# Reading a nanobody interface on a HigA antitoxin

A phenylalanine on a helix sat at the heart of this site, with hydrophobic neighbors around it and acidic side chains on either flank. It belonged to our target, a bacterial addiction module antidote protein of the HigA family.

The target sequence: MEKLRNITPGEILLEEFLIPLEISQYRLSKDLEIPQTRVSEIIKGNRRISADTAVRLSAYFGNSAKFWLGLQDDYDIENEMSEKSNEVKRIIRIRKVKEKIKTANDEIF

The starting nanobody: QLQLVESGGGLVQAGGSMRLSCAASRNIGEFWIGWHRQAPGKQRELVAKILRSNAFYLDSVKGRFTISRDNTKNTVYLQMNSLKVEDTAVYYCAAYDISSGSDYWGQGTQVTVSS

Backbone model:
């Protein structure tokens, strides 16, 4: 099945915040009081957004920290779903079998 | 608490164009807004999505479909050009709240592309 590519939080930070607001990665690192390498690695997709970084980004841009953590969580979950699709399908089958047994027991009257 | 109302579907000849609209009941600025489609007998598939101004597409519609939004109207659009019979489906607008993980869905609008 055809799917859209998984989008990193760093791409969103760069394309939707830094570029439109004309903020350099250097300026961001100084204003957030974090290492410039942390900013560059996040932008490149080589470092996840931690809670510390999410709180600093939230304070700076005026959005929620959960927005930044949500972008990171969604990226991580999509990667796991792609990588572990067979394992997830097996677990779903186990749950559906258990639900079917419970529903049958509930209808014994 | 988010309501989505789609409009703009209908019948169109192959090669034609159509614009779908999705009106949101409140601000959607931190939501992924996407268009999904479901053809008869097929699984529903995400066709395009937008966050703020950045848009992403399935390869099969890239260059033909454009997702856009008007933040002053809380409305998202799907402009569909060079339509093919294979584009025939029910199209759903969906909103995903990144902060909470909550999904919201519209009722769907039929798009039928005739040869």
């Amino acid at each position: 099945m055809e799917k859209l590519r998984n989008i990193t939080p760093g791409e969103i930070l760069l394309e939707e915040f830094l570029i439109p607001l004309e903020i350099s990665q250097y300026r961001l690192s100084k204003d957030l009081e974090i290492p410039q390498t942390r900013v560059s690695e996040i932008i490149k997709g080589n470092r996840r957004i931690s809670a510390d970084t999410a709180v600093r980004l939230s304070a700076y841009f005026g959005n929620s920290a959960k927005f930044w953590l949500g972008l990171q969580d969604d990226y991580d979950i999509e990667n796991e779903m792609s990588e572990k699709s067979n394992e997830v399908k097996r677990i779903i089958r186990i749950r559906k079998v258990k639900e079917k047994i419970k529903t049958a027991n509930d209808e014994i009257f | 608490q988010l309501q989505l109302v789609e409009s703009g579907g209908g019948l169109v000849q192959a090669g034609g164009s159509m614009r779908l609209s999705c009106a949101a009941s409140r601000n959607i600025g931190e939501f992924w807004i996407g268009w999904h489609r479901q053809a008869p007998g097929k699984q529903r598939e995400l066709v395009a999505k937008i966050l703020r101004s950045n848009a992403f597409y399935l390869d099969s519609v890239k260059g033909r479909f454009t997702i856009s939004r008007d933040n002053t109207k809380n409305t998202v659009y799907l402009q569909m050009n060079s339509l093919k019979v294979e584009d025939t489906a029910v199209y759903y607008c969906a909103a995903y709240d990144i902060s909470s993980g909550s999904d919201y869905w519209g009722q769907g609008t039929q798009v039928t592309v005739s040869s």

Nothing here came from an assay: every structure was predicted, and every outcome was a computed judgment of the modelled interface. Each design was compared with the template, meaning the best design up to that point. Substitutions were always in the binder, and numbering ran sequentially along each chain, without an antibody scheme.

## CDR2 and the hydrophobic patch

We begin with p.Leu51Ile and p.Tyr57Pro. Binder Leu51 had rested against target Ile12 and Phe67, while Tyr57 grazed target Leu4. Predicted affinity fell. The nanobody took a different pose, with Ile51 keeping only target Phe67 and Pro57 finding no steady partner. Either the branching or the proline may have distorted CDR2.

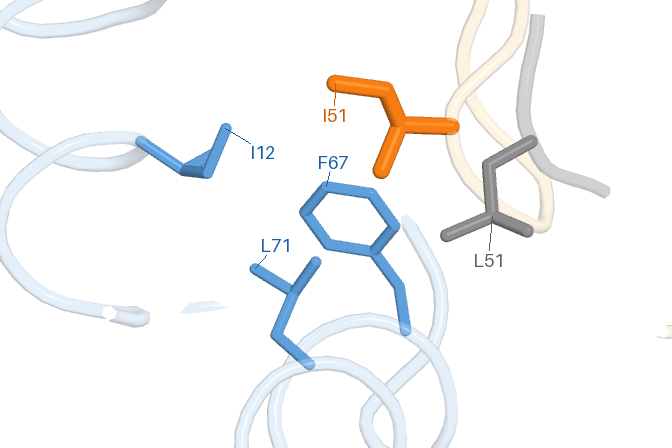
Here p.Leu51Ile is shown with the old binder laid onto the new pose, the old side chain gray, the new one orange, and target Ile12, Phe67 and Leu71 blue. Dashes in these pictures mark polar contacts in a single prediction; the discussion ignores those that don't recur across predictions.

The next design combined p.Glu30Asp, p.Leu51Arg and p.Phe56Tyr. Binder Glu30 and Leu51 had shared target Phe67, and Phe56 had covered target Arg5, Ile7 and Glu11. Predicted affinity decreased sharply, and no reliable pose emerged. Burying arginine in a hydrophobic patch was a plausible cause, though it was not tested alone.

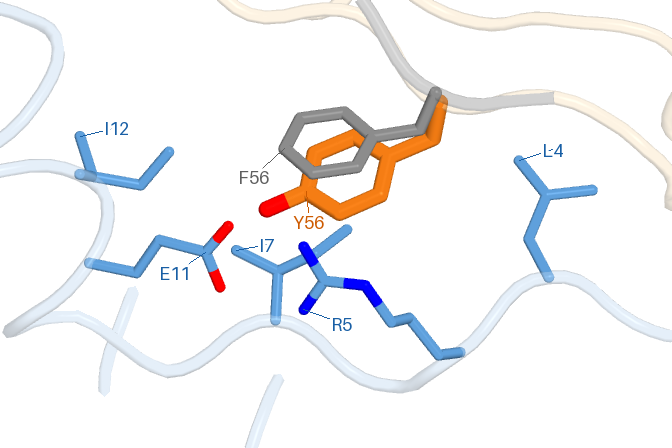
The p.Phe56Tyr variant is laid onto the template pose beside target Arg5, Ile7 and Glu11.

Then came p.Lys49Tyr, at a lysine that lay against target Leu4. This was computed to be strongly unfavorable. The binder could not be placed with confidence, perhaps because a rigid ring did not fit where a flexible chain had.

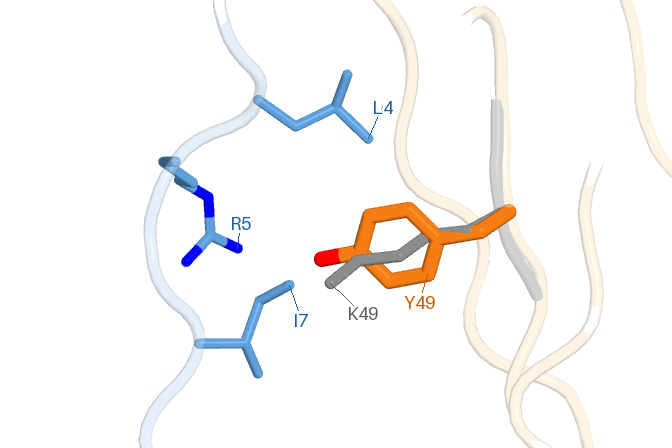
The p.Lys49Tyr variant is laid onto the template pose near target Leu4, Arg5 and Ile7.

## CDR3, CDR2 and the target helices

In CDR3, p.Ile98Leu altered a side chain touching target Phe67, Gly70 and Leu71. Predicted affinity rose, and this became the template. Leucine kept the same partners, but the hydrogen bond to target Asp74 passed from binder Tyr96 to Trp32, and binder Ser99 lost its contacts with target Lys66 and Phe67. The different branching may have let the loop settle differently.

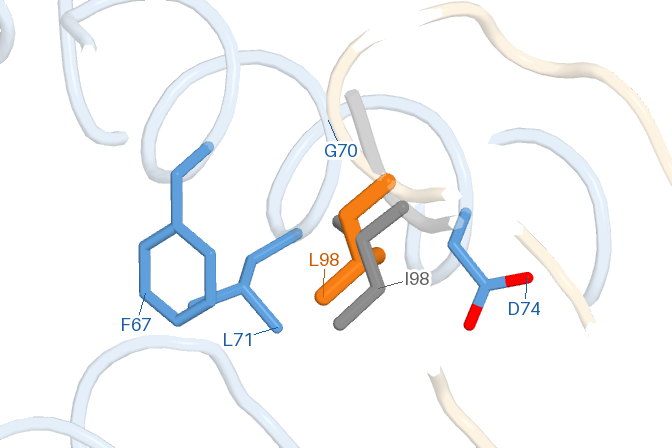
The p.Ile98Leu site is shown with target Phe67, Gly70, Leu71 and Asp74.

Now consider p.Arg52His, p.Phe56Arg and p.Tyr96Lys. Binder Arg52 had contacted target Phe17 and formed a salt bridge with target Glu16. Phe56 had met target Ile7 and Ile12, and Tyr96 had leaned on target Asp74. Together they decreased predicted affinity. Arg56 and Lys96 formed salt bridges with target Glu11 and Asp74, respectively, but His52 lost its own bridge and its contact with Phe17. Arg56 also approached target Arg5, so repulsion and lost packing may have outweighed the new ion pairs.

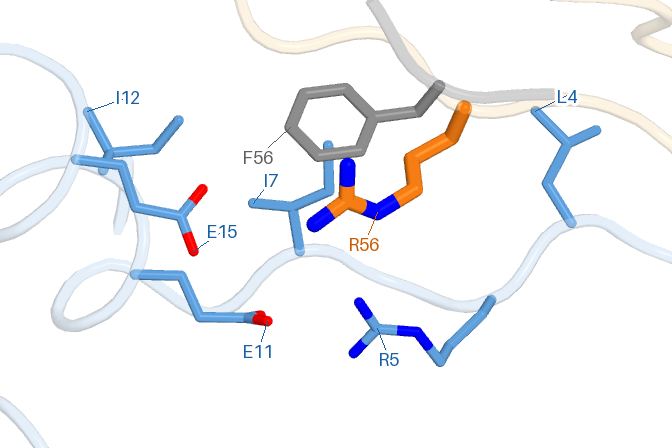
Target Arg5, Ile7, Glu11 and Ile12 appear around p.Phe56Arg.

Two of those positions changed again in p.Arg52Phe and p.Phe56Leu, starting from the same contacts. Predicted affinity increased, and both were carried forward. Phe52 reached target Glu16, Phe17 and Phe67, while Leu56 retained target Ile7. Binder Glu30 and Asn54 gained hydrogen bonds to target Asn63 and Glu15, respectively. A ring joining two target phenylalanines plausibly repaid the lost salt bridge, though neither substitution was isolated.

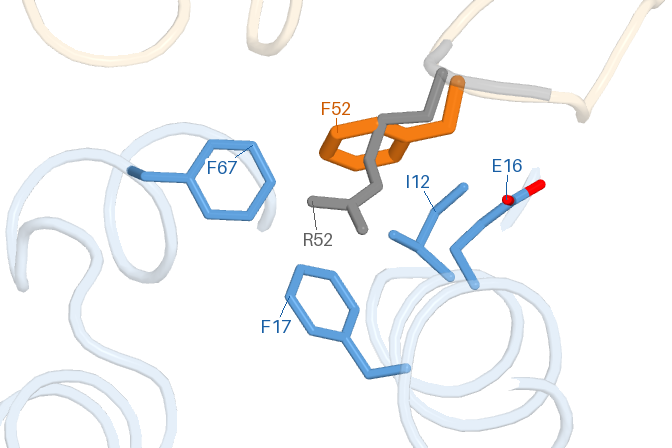
The p.Arg52Phe site is shown with target Glu16, Phe17 and Phe67.

The following design carried p.Ser53Lys, p.Tyr96Arg and p.Leu98Ile. Ser53 had hydrogen-bonded to target Glu16 through both backbone and side chain, Tyr96 had touched target Asp74, and Leu98 had met target Phe67, Leu71 and Asp74. Predicted affinity rose, and all three entered the template. Lys53 kept the backbone bond, Arg96 formed a salt bridge with Asp74, and binder Trp32 lost its bond to that aspartate. Ile98 picked up target Gly70, and binder Ser99 again bonded to the backbone of target Phe67. Charge pairing offered an attractive explanation, but the credit could not be divided.

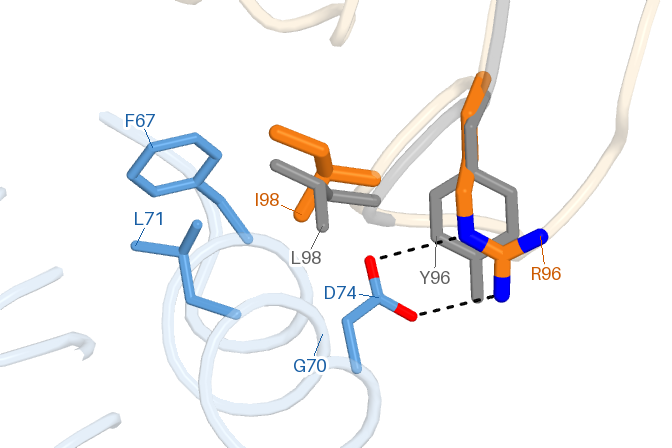
Both p.Leu98Ile and p.Tyr96Arg appear with target Phe67, Gly70, Leu71 and Asp74.

## Around binder Ser99 and Leu58

Next were p.Leu51Ile, p.Tyr57Arg and p.Ser99Asp. Leu51 had contacted target Ile12, and Tyr57 had brushed target Leu4. Ser99 had lain against target Lys66 while hydrogen-bonding to target Ser64 and the Phe67 backbone. Predicted affinity fell steeply. In a shifted pose, Ile51 kept its partner, Arg57 had no stable one, and Asp99 held both hydrogen bonds but left Lys66. These modest contact changes did not explain so large a loss.

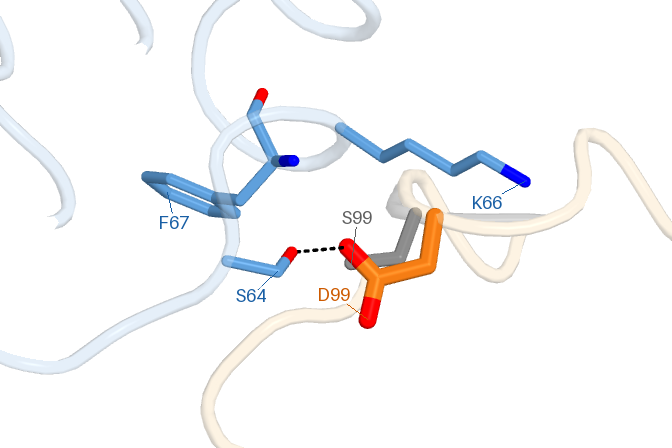
Target Ser64, Lys66 and Phe67 are drawn beside p.Ser99Asp.

Another design joined p.Leu51Ser, p.Asn54Asp and p.Ser99Val. Leu51 and Ser99 had the contacts just described, while Asn54 had touched target Ile7 and Ile12 and hydrogen-bonded to target Glu15 and Glu16. The combination was computed to be highly unfavorable, with no dependable pose. An aspartate beside two glutamates, a lost hydrophobic side chain and a missing hydroxyl were all possible causes.

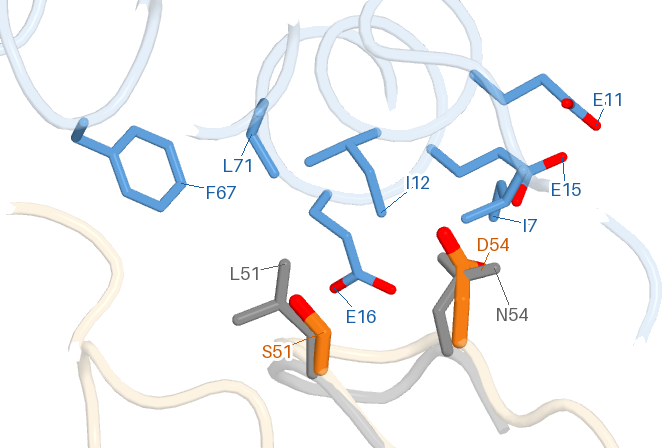
The variant with p.Asn54Asp and p.Leu51Ser is laid onto the template pose near target Ile12, Glu15, Glu16 and Phe67.

What about p.Ile98His with p.Ser99Gly? The old pair had spanned target Ser64, Lys66, Phe67, Gly70 and Leu71. Predicted affinity decreased. His98 gained a hydrogen bond to target Asp74 but gave up Phe67 and Leu71, and Gly99 made only glancing contact. The new polar bond apparently could not replace the lost packing and serine bonds.

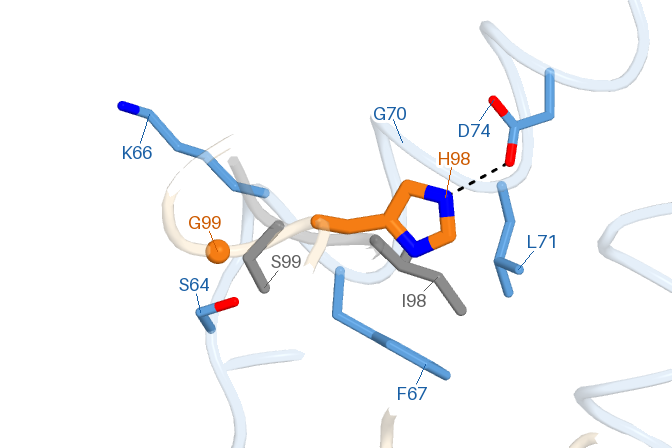
Both p.Ile98His and p.Ser99Gly appear with target Ser64, Lys66, Phe67, Gly70 and Asp74.

The substitution p.Ser99Gly also appeared with p.Leu56Phe and p.Leu58Ala. Ser99 had made its usual hydrogen bonds, Leu56 had touched target Ile7, and Leu58 had lain along target Glu2, Lys3 and Leu4. A large fall in predicted affinity followed. The pose moved, and although Phe56 reached target Leu4, Arg5 and Ile7, Ala58 and Gly99 scarcely met the target. Trimming side chains at two separate edges probably loosened the fit.

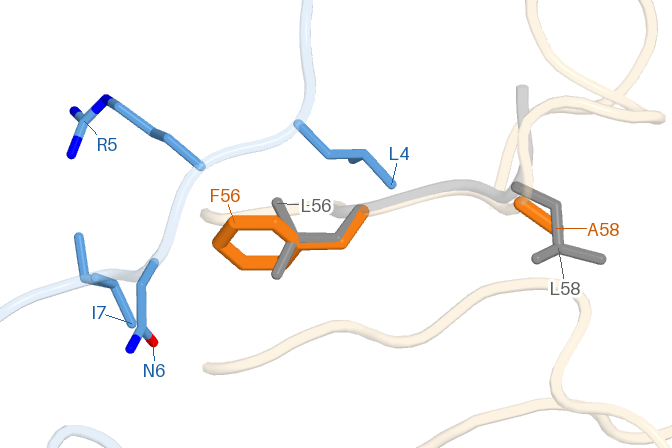
With the old binder laid onto the new pose, p.Leu56Phe and p.Leu58Ala appear by target Leu4, Arg5 and Ile7.

Then p.Leu51Ile was paired with p.Leu58Phe, changing the leucines that faced target Ile12 and the target's Glu2 to Leu4 stretch. Predicted affinity decreased greatly. Ile51 still met Ile12, but Phe58 kept only Glu2, and binder Asn54 lost Ile12 and its backbone bond to target Glu16. The ring may have fitted poorly, although isoleucine at 51 was also suspect.

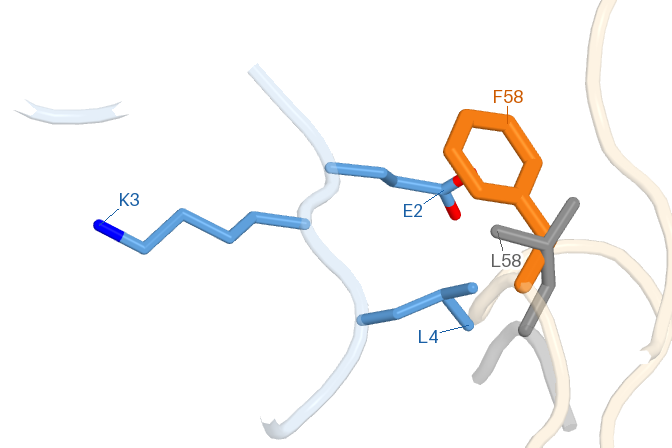
The p.Leu58Phe site is shown with target Glu2, Lys3 and Leu4.

The design with p.Phe52Arg, p.Leu58Lys and p.Ile98Asn changed that same Leu58, plus two side chains touching target Phe67 and its neighbors. It was computed to be very unfavorable. Arg52 lost Phe67, and Asn98 only skimmed the helix. Lys58 kept target Leu4 and bonded to the backbone of target Glu2. Stripping hydrophobic cover from the middle of the site was the likely cost.

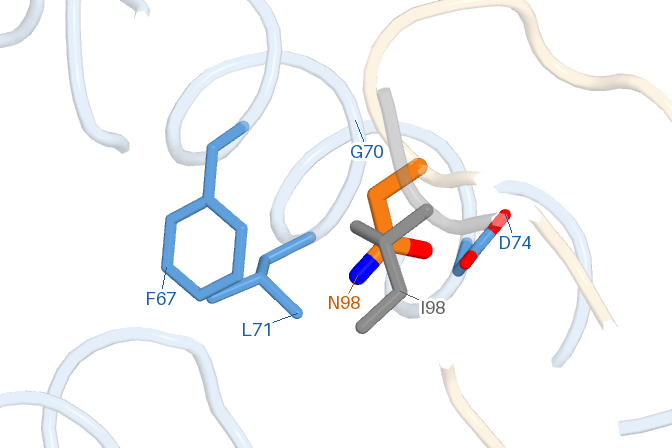
Target Phe67, Gly70, Leu71 and Asp74 are drawn around p.Ile98Asn.

## The polar rim

On its own, p.Tyr57His replaced a ring that only grazed target Leu4. Predicted affinity was essentially unchanged, and the template stayed. Histidine made the same faint contact, suggesting that this side chain contributed little to the interface.

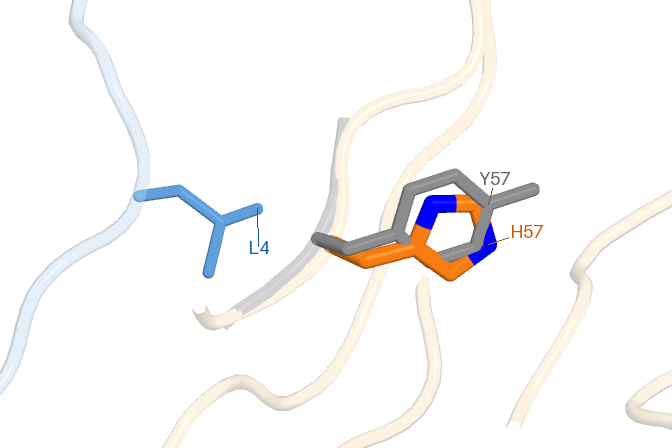
The p.Tyr57His site is shown beside target Leu4.

Next came p.Glu30Asp, p.Phe52Arg and p.Lys53Thr. Glu30 had contacted target Asn63 and Phe67, Phe52 had met target Glu16, Phe17 and Phe67, and the Lys53 backbone had bonded to Glu16. Predicted affinity held about level, and none was kept. Asp30 lost the bond to Asn63 and Arg52 lost Phe67, but Arg52 and Thr53 added hydrogen bonds to Glu16, which may have compensated.

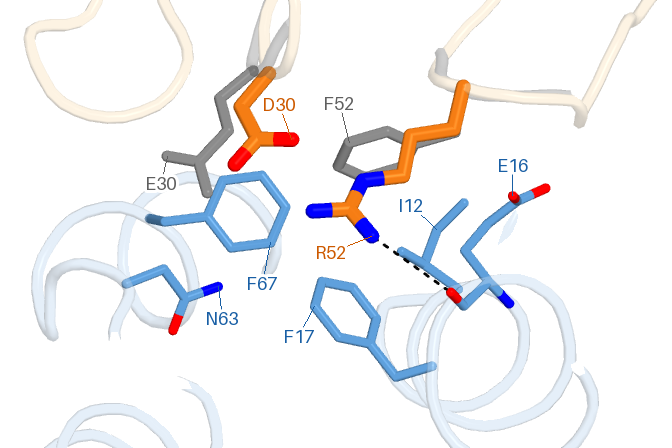
Both p.Phe52Arg and p.Glu30Asp appear with target Glu16, Phe17, Asn63 and Phe67.

With p.Glu30Leu and p.Ser99Val, the old residues had hydrogen-bonded to target Asn63, Ser64 and the Phe67 backbone. Predicted affinity fell sharply. Both new side chains still touched Phe67, but those bonds were gone. Since the preceding design had tolerated losing the Asn63 bond, suspicion leaned toward the change at 99.

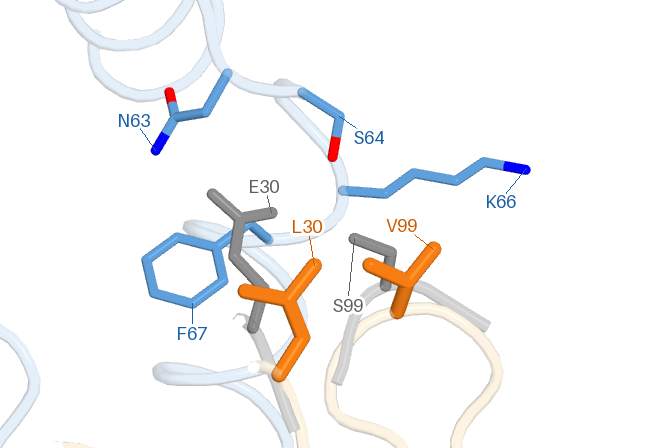
Target Asn63, Ser64, Lys66 and Phe67 are drawn with p.Ser99Val and p.Glu30Leu.

The substitution p.Asn54Ile changed the residue lying between target Ile7, Ile12, Glu15 and Glu16. Predicted affinity barely moved, so the template was retained. Isoleucine lost the side-chain hydrogen bonds but preserved the packing and the backbone bond to Glu16, which apparently sufficed.

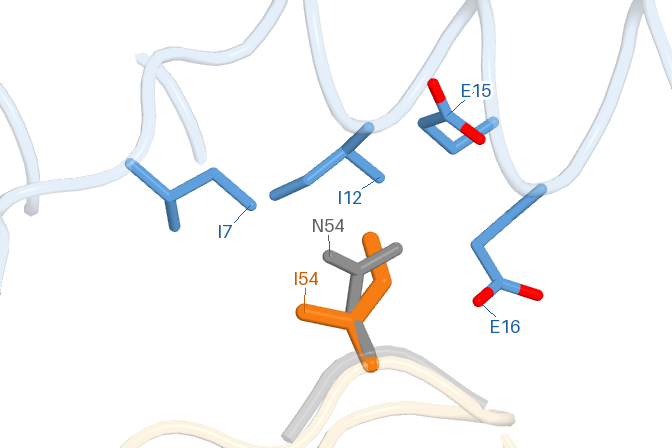
The p.Asn54Ile site is shown with target Ile7, Ile12, Glu15 and Glu16.

## The whole interface

The best design carried p.Arg52Phe, p.Ser53Lys, p.Phe56Leu and p.Tyr96Arg, with position 98 back at isoleucine. Its predicted affinity was far above that of the start, and its interface was modelled with confidence.

Its sequence: QLQLVESGGGLVQAGGSMRLSCAASRNIGEFWIGWHRQAPGKQRELVAKILFKNALYLDSVKGRFTISRDNTKNTVYLQMNSLKVEDTAVYYCAARDISSGSDYWGQGTQVTVSS

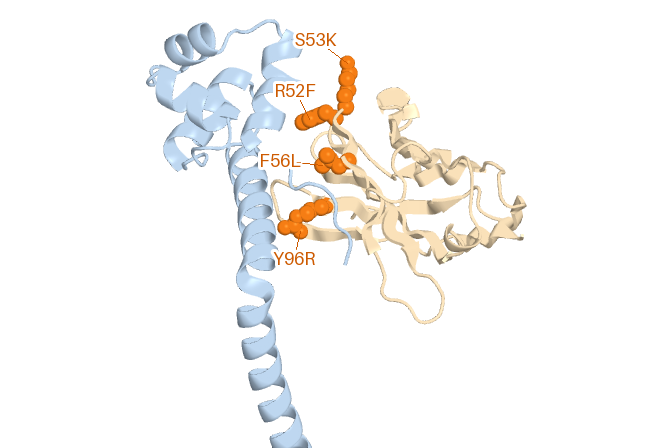
The whole complex shows the target in pale blue, the binder in pale orange, and side chains that differ from the start as orange spheres.

So what did this target want? At the center, the predictions favored hydrophobic cover: leucine at binder position 51 against target Ile12, and isoleucine or leucine at 98 over target Phe67 and Leu71. Phenylalanine at 52 with leucine at 56 was favored as a pair, although arginine at 52 was tolerated alongside extra hydrogen bonds to target Glu16.

Around that center, they favored binder Leu58 along the target's N-terminal stretch, Lys49 beside target Leu4, and a small hydroxyl at 99 facing target Ser64. The best design also paired binder Arg96 with target Asp74 and held target Glu16 through the backbones of binder residues 53 and 54. Isoleucine at 54 and histidine at 57 were each tolerated.

The predictions disfavored tyrosine at 49, and every design that replaced binder Leu51, Leu58 or Ser99 or put a polar residue at 98. Apart from position 49, those warnings came from combined substitutions and were less certain individually. Added salt bridges did not rescue designs that gave up close packing elsewhere.